The target is a Kelch repeat-containing protein from Didymodactylos carnosus, or possibly one domain of it. Its site combines β-strands rich in nonpolar side chains with loops that offer polar, charged and aromatic groups. The binder is a 90-residue miniprotein. All structures and changes in binding described here are computed predictions, unconfirmed by measurement.

Target sequence: MFDATVTQSLDQSDELYIVGGYTSSINKIWRKILKSDLKAKKNQWVELPNFTIPLHFASTHMGLSLYNKRLYMFSGQLDYGCGPATHACAYLNLKTMQWIKLPDLPEARYASRVIISNDFVHLFGGTKPDRITPAFDYWILNLNLTDEGWLNGPSMPETGDHG

Starting binder: GRRAHLVERADGSVQATVEPGFHDRRPGRTGFTFAAVVQLPGMSDKADEVERALERFVDRLAEADDEDEAQRALERLVDDLRAILAADDN

The two are predicted to dock like this:
Amino acid sequence: MFDATVTQSLDQSDELYIVGGYTSSINKIWRKILKSDLKAKKNQWVELPNFTIPLHFASTHMGLSLYNKRLYMFSGQLDYGCGPATHACAYLNLKTMQWIKLPDLPEARYASRVIISNDFVHLFGGTKPDRITPAFDYWILNLNLTDEGWLNGPSMPETGDHG
Amino acid sequence: GRRAHLVERADGSVQATVEPGFHDRRPGRTGFTFAAVVQLPGMSDKADEVERALERFVDRLAEADDEDEAQRALERLVDDLRAILAADDN
Repeated sequence: MFDATVTQSLDQSDELYIVGGYTSSINKIWRKILKSDLKAKKNQWVELPNFTIPLHFASTHMGLSLYNKRLYMFSGQLDYGCGPATHACAYLNLKTMQWIKLPDLPEARYASRVIISNDFVHLFGGTKPDRITPAFDYWILNLNLTDEGWLNGPSMPETGDHG
Repeated sequence: GRRAHLVERADGSVQATVEPGFHDRRPGRTGFTFAAVVQLPGMSDKADEVERALERFVDRLAEADDEDEAQRALERLVDDLRAILAADDN
């Protein structure tokens, strides 16, 4: 159904982003964002010009989501290899190309999952800062009231021992 | 394991995030690691094809020996996604 919906908007771009990362064979960290546009004539990935991911935000293993022309980054890893986790969260406003800080997570995470719906961020899963223990907390951020910070979400029947 | 996570959005689009897996890091020659997000308009009836394309992309990138092979993997992902979007006629 992509094509049926897209037929009336075939000239609109589809958004593909590659964020950060590192090359383990040479321990090189990439603080870049690459973009590709599926509707463009040329098949290419281009670096967002004049942007690097600020040093206090993760370079990889962050929670990642696009929502309302904002590229959201939640927690993740600061260094290559077995680097430490950061609490830091932010988004890049893709219309203004400005980074906006969000409240820190209550505890840092690696590789968390993120769903954003109705201006609420739902963050769950991933691995705790010890790099071993699975995380089962569910945190919610209201994007219209970010000063309130992250809140615990409702109890979920699938967490841990309940499947 | 699975490295692509798909979410169907209320507007009918599909968003996929690709994480090589914090624990899935295997001995590779280059070991490229990154986070990716792909947002595609349309309904979920193509979500399985998108997921498979993303999983192939992760595998190709993990096996890349140099930047030229990595670049080809990136270009192949775009080609695979374009083919999925164009496949109404089949």

At the outset, the binder's strands lie against target Leu66, Arg113 and Ile115, its loop residue Phe22 rests among target His61, Tyr110, Thr127 and Arg131, and its second helix covers target Leu16, Ile18, Leu38 and Trp45. Each trial mutates the template, the best design so far, and is judged against it.

Given T33S, A35N and P41S, the model expects improved binding in trial 1. All three lie in binder loops. Where Thr33 only grazes the target, Ser33 hydrogen-bonds to target Thr60 and pairs backbones with Tyr22. Binder Asn35 exchanges alanine's contact with target Leu64 for hydrogen bonds to Thr60 and the backbones of Val19 and His61. Binder Ser41, unlike the proline, engages target Gln12 and Asp14. The pose shifts and the second helix loses some hydrogen bonds, but the new polar network plausibly outweighs them. All three mutations enter the template.

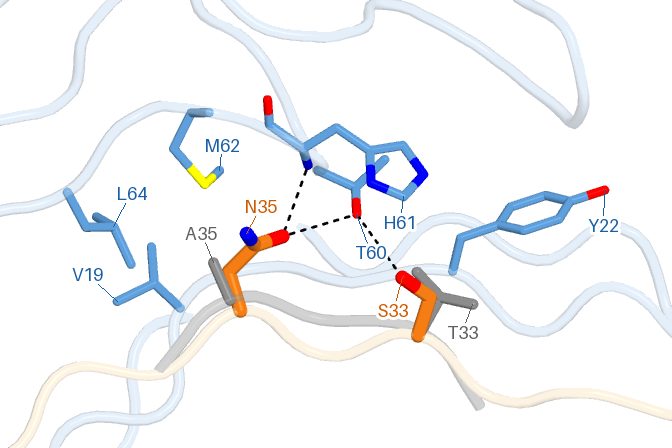
A35N and T33S, with old side chains in gray and new in orange, beside target Val19, Tyr22, Thr60 and His61 in blue. Throughout, dashed lines are the polar contacts of just the one model drawn; only those that persist from model to model count as bonds in the text.

In trial 2, the variant with L77F and L81M shows a predicted loss in affinity. These second-helix positions keep their respective target partners, Leu16 and Leu38, and gain none. Elsewhere, binder Phe34 leaves target Trp30, and binder Glu67 loses its salt bridge to target Lys28. The new shapes may disturb the seating of the helix, and the leucines stay.

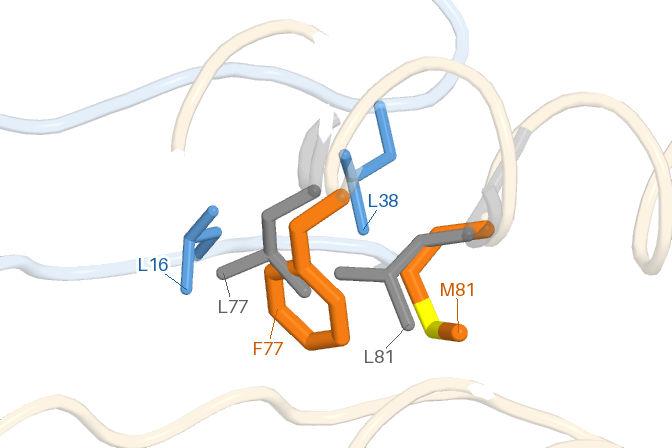
L81M and L77F with target Leu16 and Leu38.

Trial 3 brings R2M, F22K and N35Y; relative to the template, predicted binding deteriorates sharply. Binder Lys22 holds none of the phenyl ring's contacts, perhaps because a positive charge is unwelcome beside target Arg131. Binder Tyr35 retains bonds to target Val19 and His61 but loses the one to Thr60, while binder position 2 stays off the interface. The vacated site at position 22 is a likely cause, though it is not isolated.

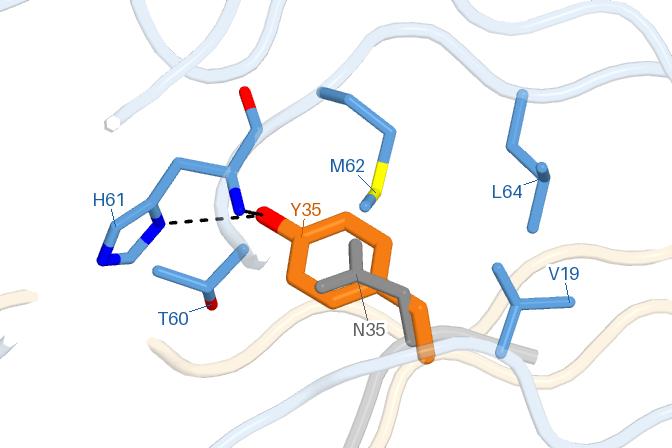
N35Y among target Val19, Thr60, His61 and Met62.

Modeling suggests that, with E19D and V37I in trial 4, the binder gains affinity. In its loop, the shorter Asp19 keeps the hydrogen bond to target His61 and now also lies against that residue. In its third strand, Ile37 preserves valine's backbone pairing with target Tyr17 and extends its packing to Ser65. Both changes conserve chemistry and may refine the fit, and both are carried forward.

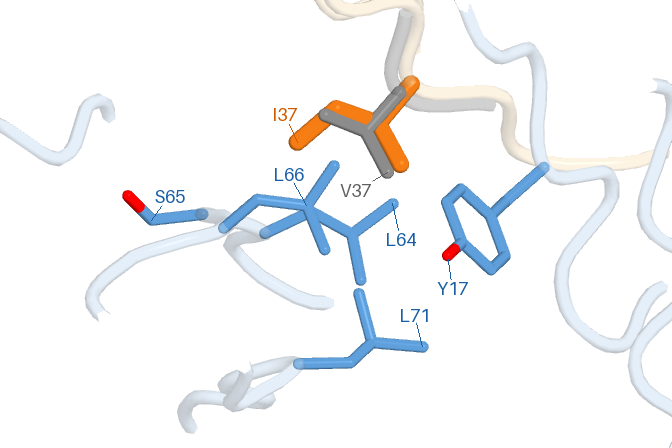
V37I against target Tyr17, Leu64, Ser65 and Leu66.

If the binder is given R29Q, as in trial 5, it is predicted to bind much as before. Arginine at this loop position only brushes target Ser24 and Ser25, and glutamine only brushes Ser24, so little seems to be at stake. The template keeps Arg29.

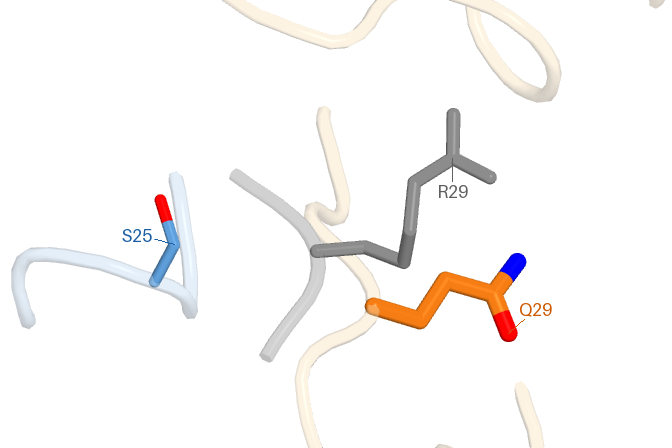
R29Q near target Ser25.

Given A36L, E67Y and R82Q in trial 6, the model expects diminished binding. On the binder's third strand, Leu36 turns marginal contacts into packing with target Leu16 and Ile18. On the second helix, however, Tyr67 loses glutamate's light touch on target Lys28 and Trp30. Binder Arg82 bonds to the backbone of target Asp37, Leu38 and Ala40, whereas glutamine reaches only Leu38. That loop probably suits a long side chain with several hydrogen-bond donors.

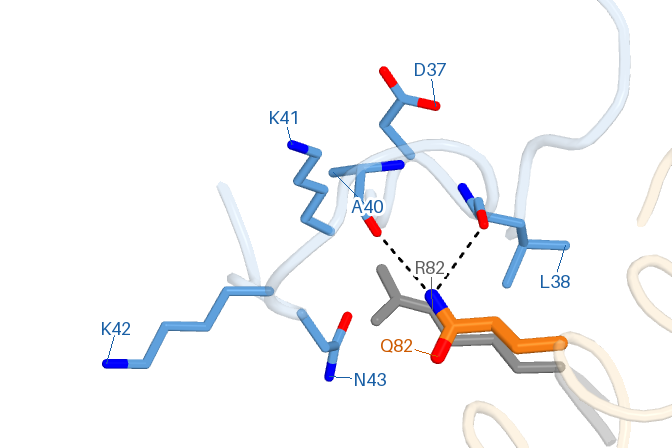
R82Q beside the target loop from Asp37 to Asn43.

The variant of trial 7, with F22V, F57L and L81M, suffers a large predicted loss in affinity. Binder Val22 and Met81 keep their predecessors' partners, although valine offers less surface than a ring. On the binder's first helix, Leu57 no longer reaches target Ile18. Thinner nonpolar packing may account for the loss, with each mutation's share unknown.

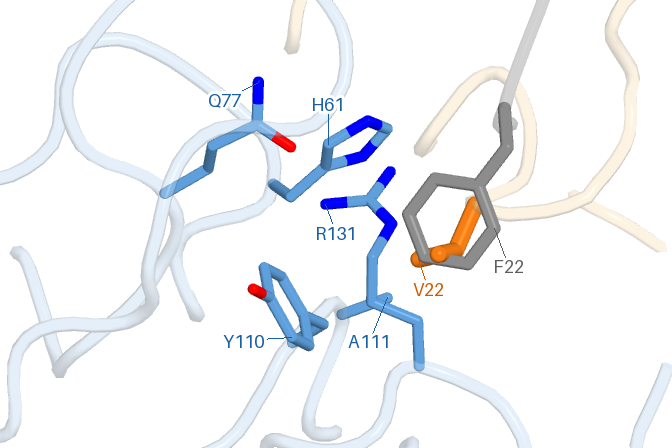
F22V among target His61, Tyr110 and Arg131.

Trial 8 introduces D24N, L77A and L85W; against the template, computed binding deteriorates greatly. Binder loop position 24 has no lasting contact in either form. On the second helix, Ala77 falls short of target Leu16, which binder Leu81 also releases, and Trp85 finds only the partners leucine has, target Asp14 and Leu38. Uncovering Leu16 is a plausible cost.

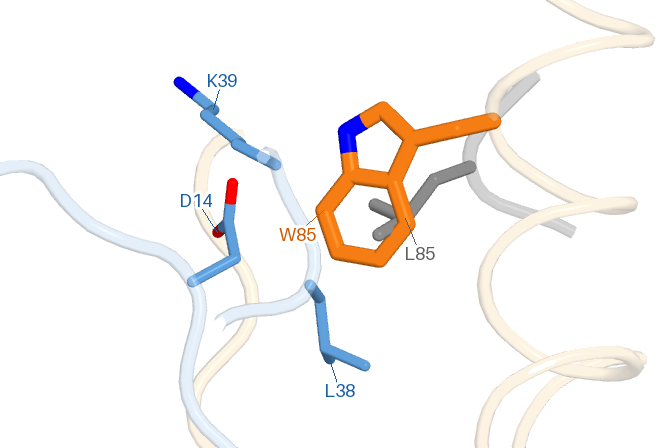
L85W with target Asp14, Leu38 and Lys39.

Modeling suggests that, with G31N, L77M and V78L in trial 9, the binder roughly retains its affinity. Its loop residue Asn31 keeps glycine's backbone pairing with target Ser24, and its Met77 still covers target Leu16. Binder Leu78 adds target Leu16 and Ser36 to valine's partners, Asn43 and Trp45. The wider contact brings no evident benefit, and the template stands.

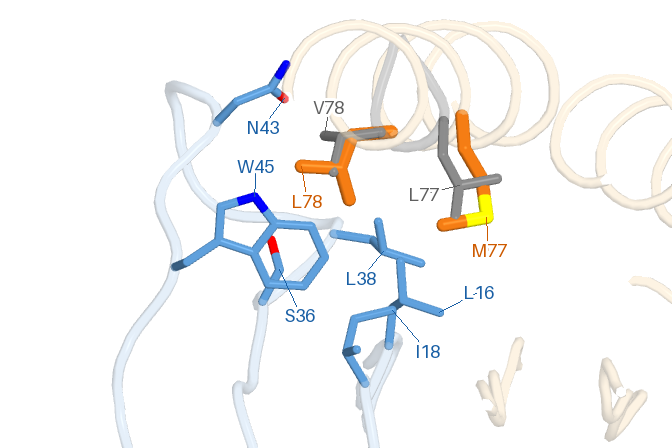
V78L and L77M facing target Leu16, Ser36, Asn43 and Trp45.

If the binder is given D11R, Q15Y and F22Y in trial 10, it is expected to bind far worse. On its second strand, Gln15 hydrogen-bonds to target Ser65 and the backbone of Leu66; tyrosine gives up these bonds and lies on target Thr7. The pose shifts, binder Tyr22 leaves the phenylalanine's site, and binder Arg11 meets target Leu10. Either tyrosine might be too large for the original arrangement.

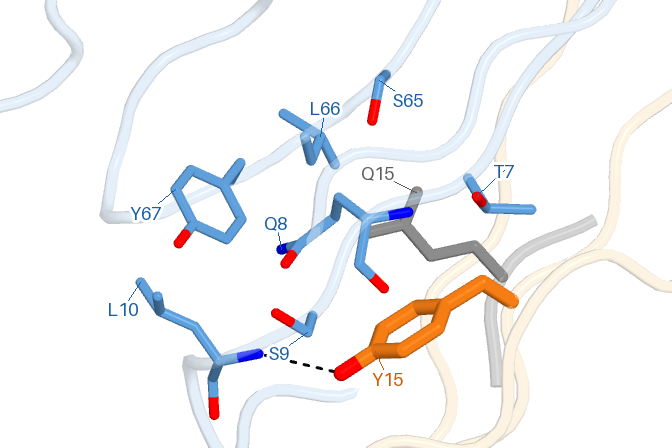
Q15Y with target Thr7, Ser65 and Leu66.

Given N35P and I37V in trial 11, the model expects essentially unaltered binding. Binder Pro35 loses asparagine's bonds to target Thr60 and His61 but rests on Thr60 and Met62, and binder Val37 gives up target Ser65. Backbone bonds to target Val19 and Tyr17 survive, which may explain the tolerance. Neither mutation is kept.

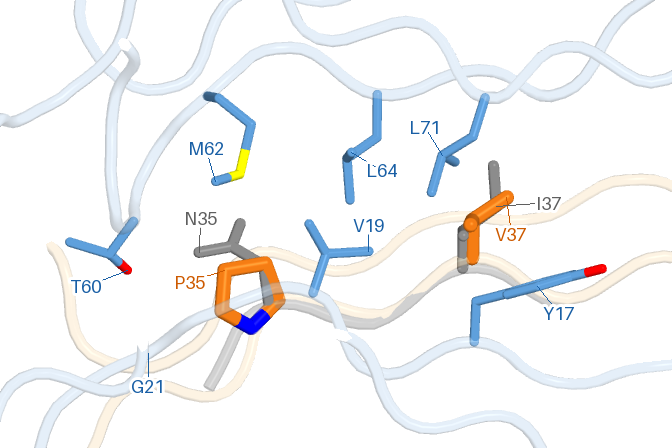
N35P and I37V along target Tyr17, Val19, Thr60 and Met62.

In trial 12, the variant carrying I37M, L74R and R82V shows a computed loss in affinity. Binder Met37 and Arg74 keep the old packing and add target Leu71 and Leu34, respectively. Binder Val82, however, cannot make arginine's bonds to the target backbone. This echoes trial 6, though placing the charge of Arg74 against target Ile18 and Trp45 could also be costly.

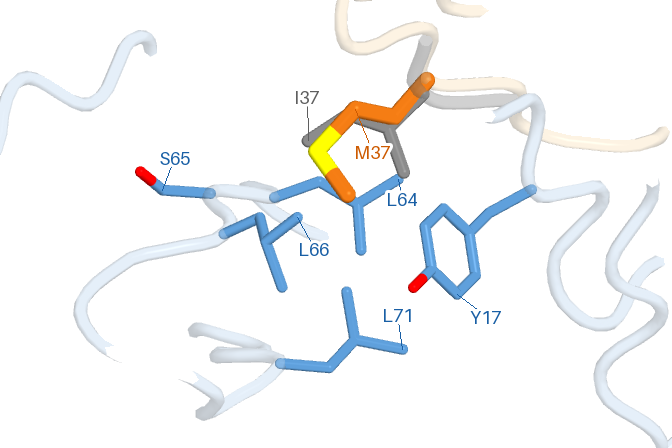
I37M against target Tyr17, Leu64, Leu66 and Leu71.

Trial 13 makes F22M alone; relative to the template, predicted binding persists nearly unchanged. Methionine contacts target His61, Tyr110 and Arg131 as phenylalanine does, and adds a backbone hydrogen bond to Arg131. A sizeable nonpolar side chain apparently suffices without being aromatic. The template retains Phe22.

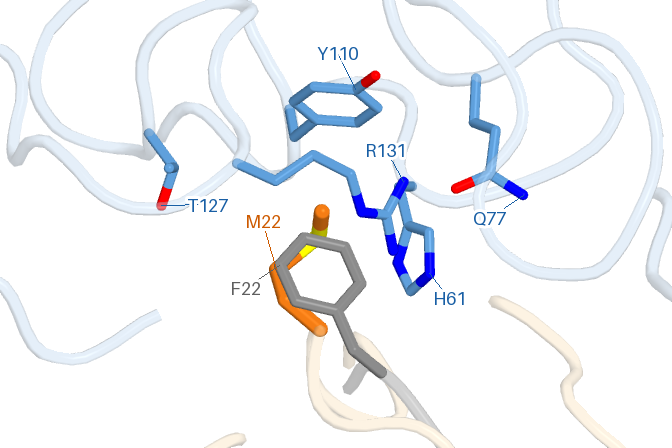
F22M among target His61, Tyr110, Thr127 and Arg131.

Modeling suggests that, with I37R and L74I in trial 14, the binder loses much of its affinity. Binder Ile74 keeps leucine's contacts with target Ile18 and Trp45. Binder Arg37 retains its backbone pairing but abandons the patch around target Leu64 and Leu66 for Thr7. The pose shifts, and binder Gln15 loses its hold on target Ser65 and Leu66. A charge is probably ill suited to this largely nonpolar patch.

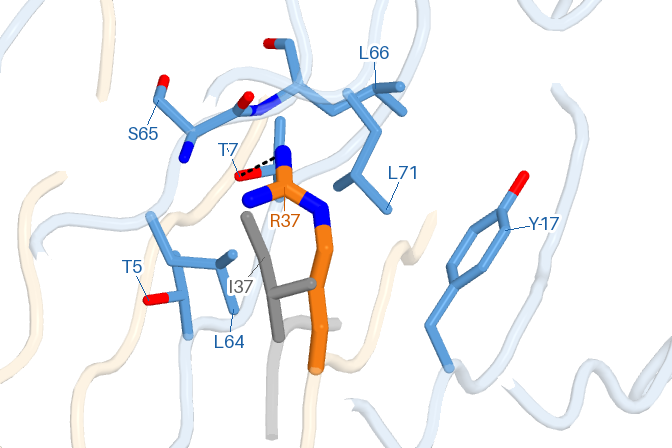
I37R with target Thr7, Tyr17, Leu64 and Leu66.

If the binder is given L85R, as in trial 15, it is predicted to bind better. Leucine, late in the second helix, lies against target Asp14 and Leu38; arginine instead forms a salt bridge with Asp14, a likely source of the gain. Binder Leu74, Glu75 and Asp79 also recover hydrogen bonds to target Trp45 or Asn43, while a few other contacts lapse. Arg85 joins the template.

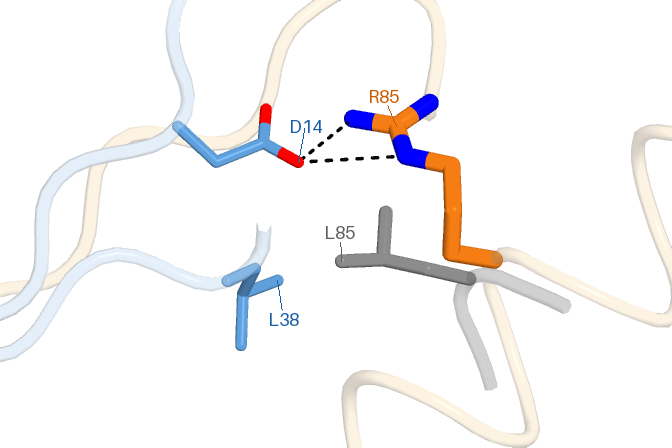
L85R beside target Asp14 and Leu38.

Given Q15Y, R29S and V78I in trial 16, the model expects weaker binding. Binder Tyr15 keeps the bond to the backbone of target Leu66 but loses Ser65, and binder Val7 and Arg9 lose their contacts with target Ile115 and Leu66. Binder Ser29 sheds only a marginal contact, and Ile78 adds target Leu38. As in trial 10, suspicion falls on Tyr15 without proof.

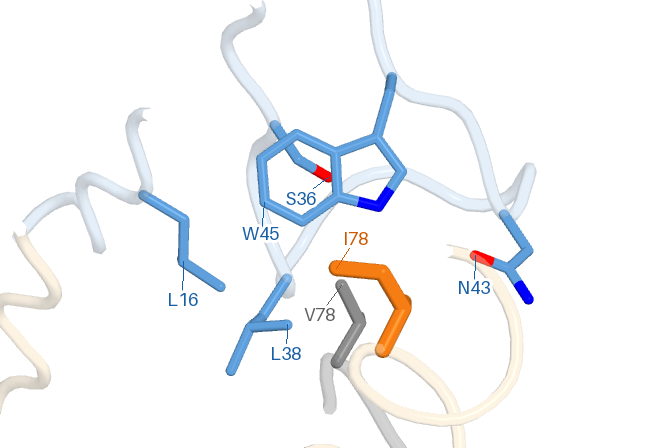
V78I facing target Leu38, Asn43 and Trp45.

The variant of trial 17, with A4V, Q39R and V58D, shows a predicted gain in affinity. Binder positions 4 and 58, in the first strand and first helix, have no lasting target contact before or after. On the third strand, Arg39 keeps glutamine's backbone pairing with target Glu15, adds a salt bridge to it, and bonds to the backbones of target Asp11 and Ser13. Matching this acidic stretch is the likeliest explanation, although all three mutations enter the template together.

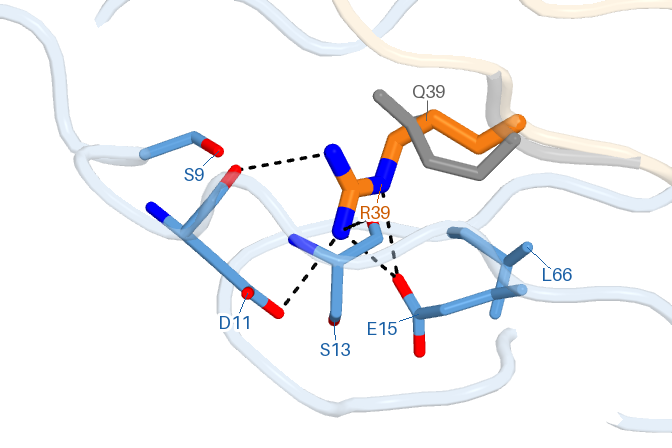
Q39R with target Asp11, Ser13 and Glu15.

Trial 18 makes F57I; relative to the template, modeled binding deteriorates. Isoleucine loses phenylalanine's contact with target Ile18, as leucine does in trial 7. Here the mutation stands alone, which suggests that the ring's reach from the first helix matters.

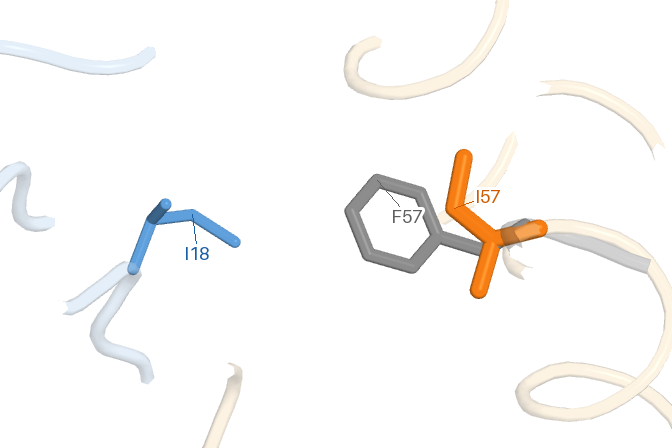
F57I near target Ile18.

The best design is that of trial 17, carrying A4V, E19D, T33S, A35N, V37I, Q39R, P41S, V58D and L85R. It is predicted to bind far better than the starting design, and its interface is modeled with confidence.

Final binder: GRRVHLVERADGSVQATVDPGFHDRRPGRTGFSFNAIVRLSGMSDKADEVERALERFDDRLAEADDEDEAQRALERLVDDLRAIRAADDN

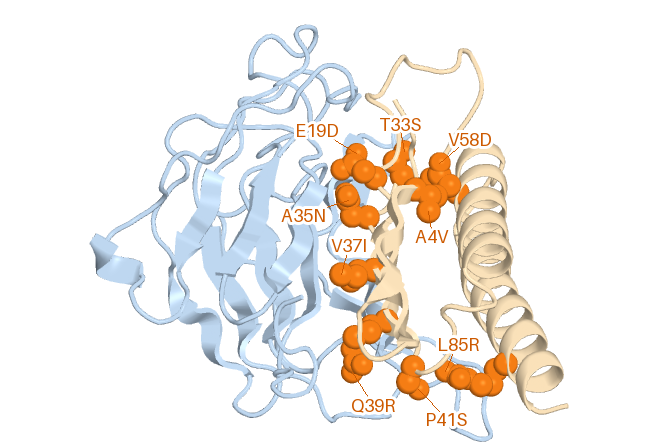
The final complex, with the target in pale blue, the binder in pale orange and side chains that differ from the start as orange spheres.

The predictions favor a binder that pairs its backbone with target Glu15, Tyr17, Val19 and Tyr22 and covers the neighboring nonpolar surfaces. This calls for isoleucine or valine at binder position 37, phenylalanine at 57 to reach target Ile18, and aliphatic side chains at 74, 77, 78 and 81 over target Leu16, Leu38 and Trp45. Binder position 22 is best served by phenylalanine or methionine.

Around this core, the predictions favor specific polar partners: binder Gln15 for target Ser65 and Leu66, binder Asp19 and Asn35 near target His61, binder Arg82 for the backbone around target Leu38, and binder Arg39 and Arg85 for target Glu15 and Asp14. They disfavor a smaller side chain at binder position 57 and, on the less certain evidence of combined mutations, positive charge at 22 or 37, tyrosine at 15, alanine at 77 and the loss of arginine at 82.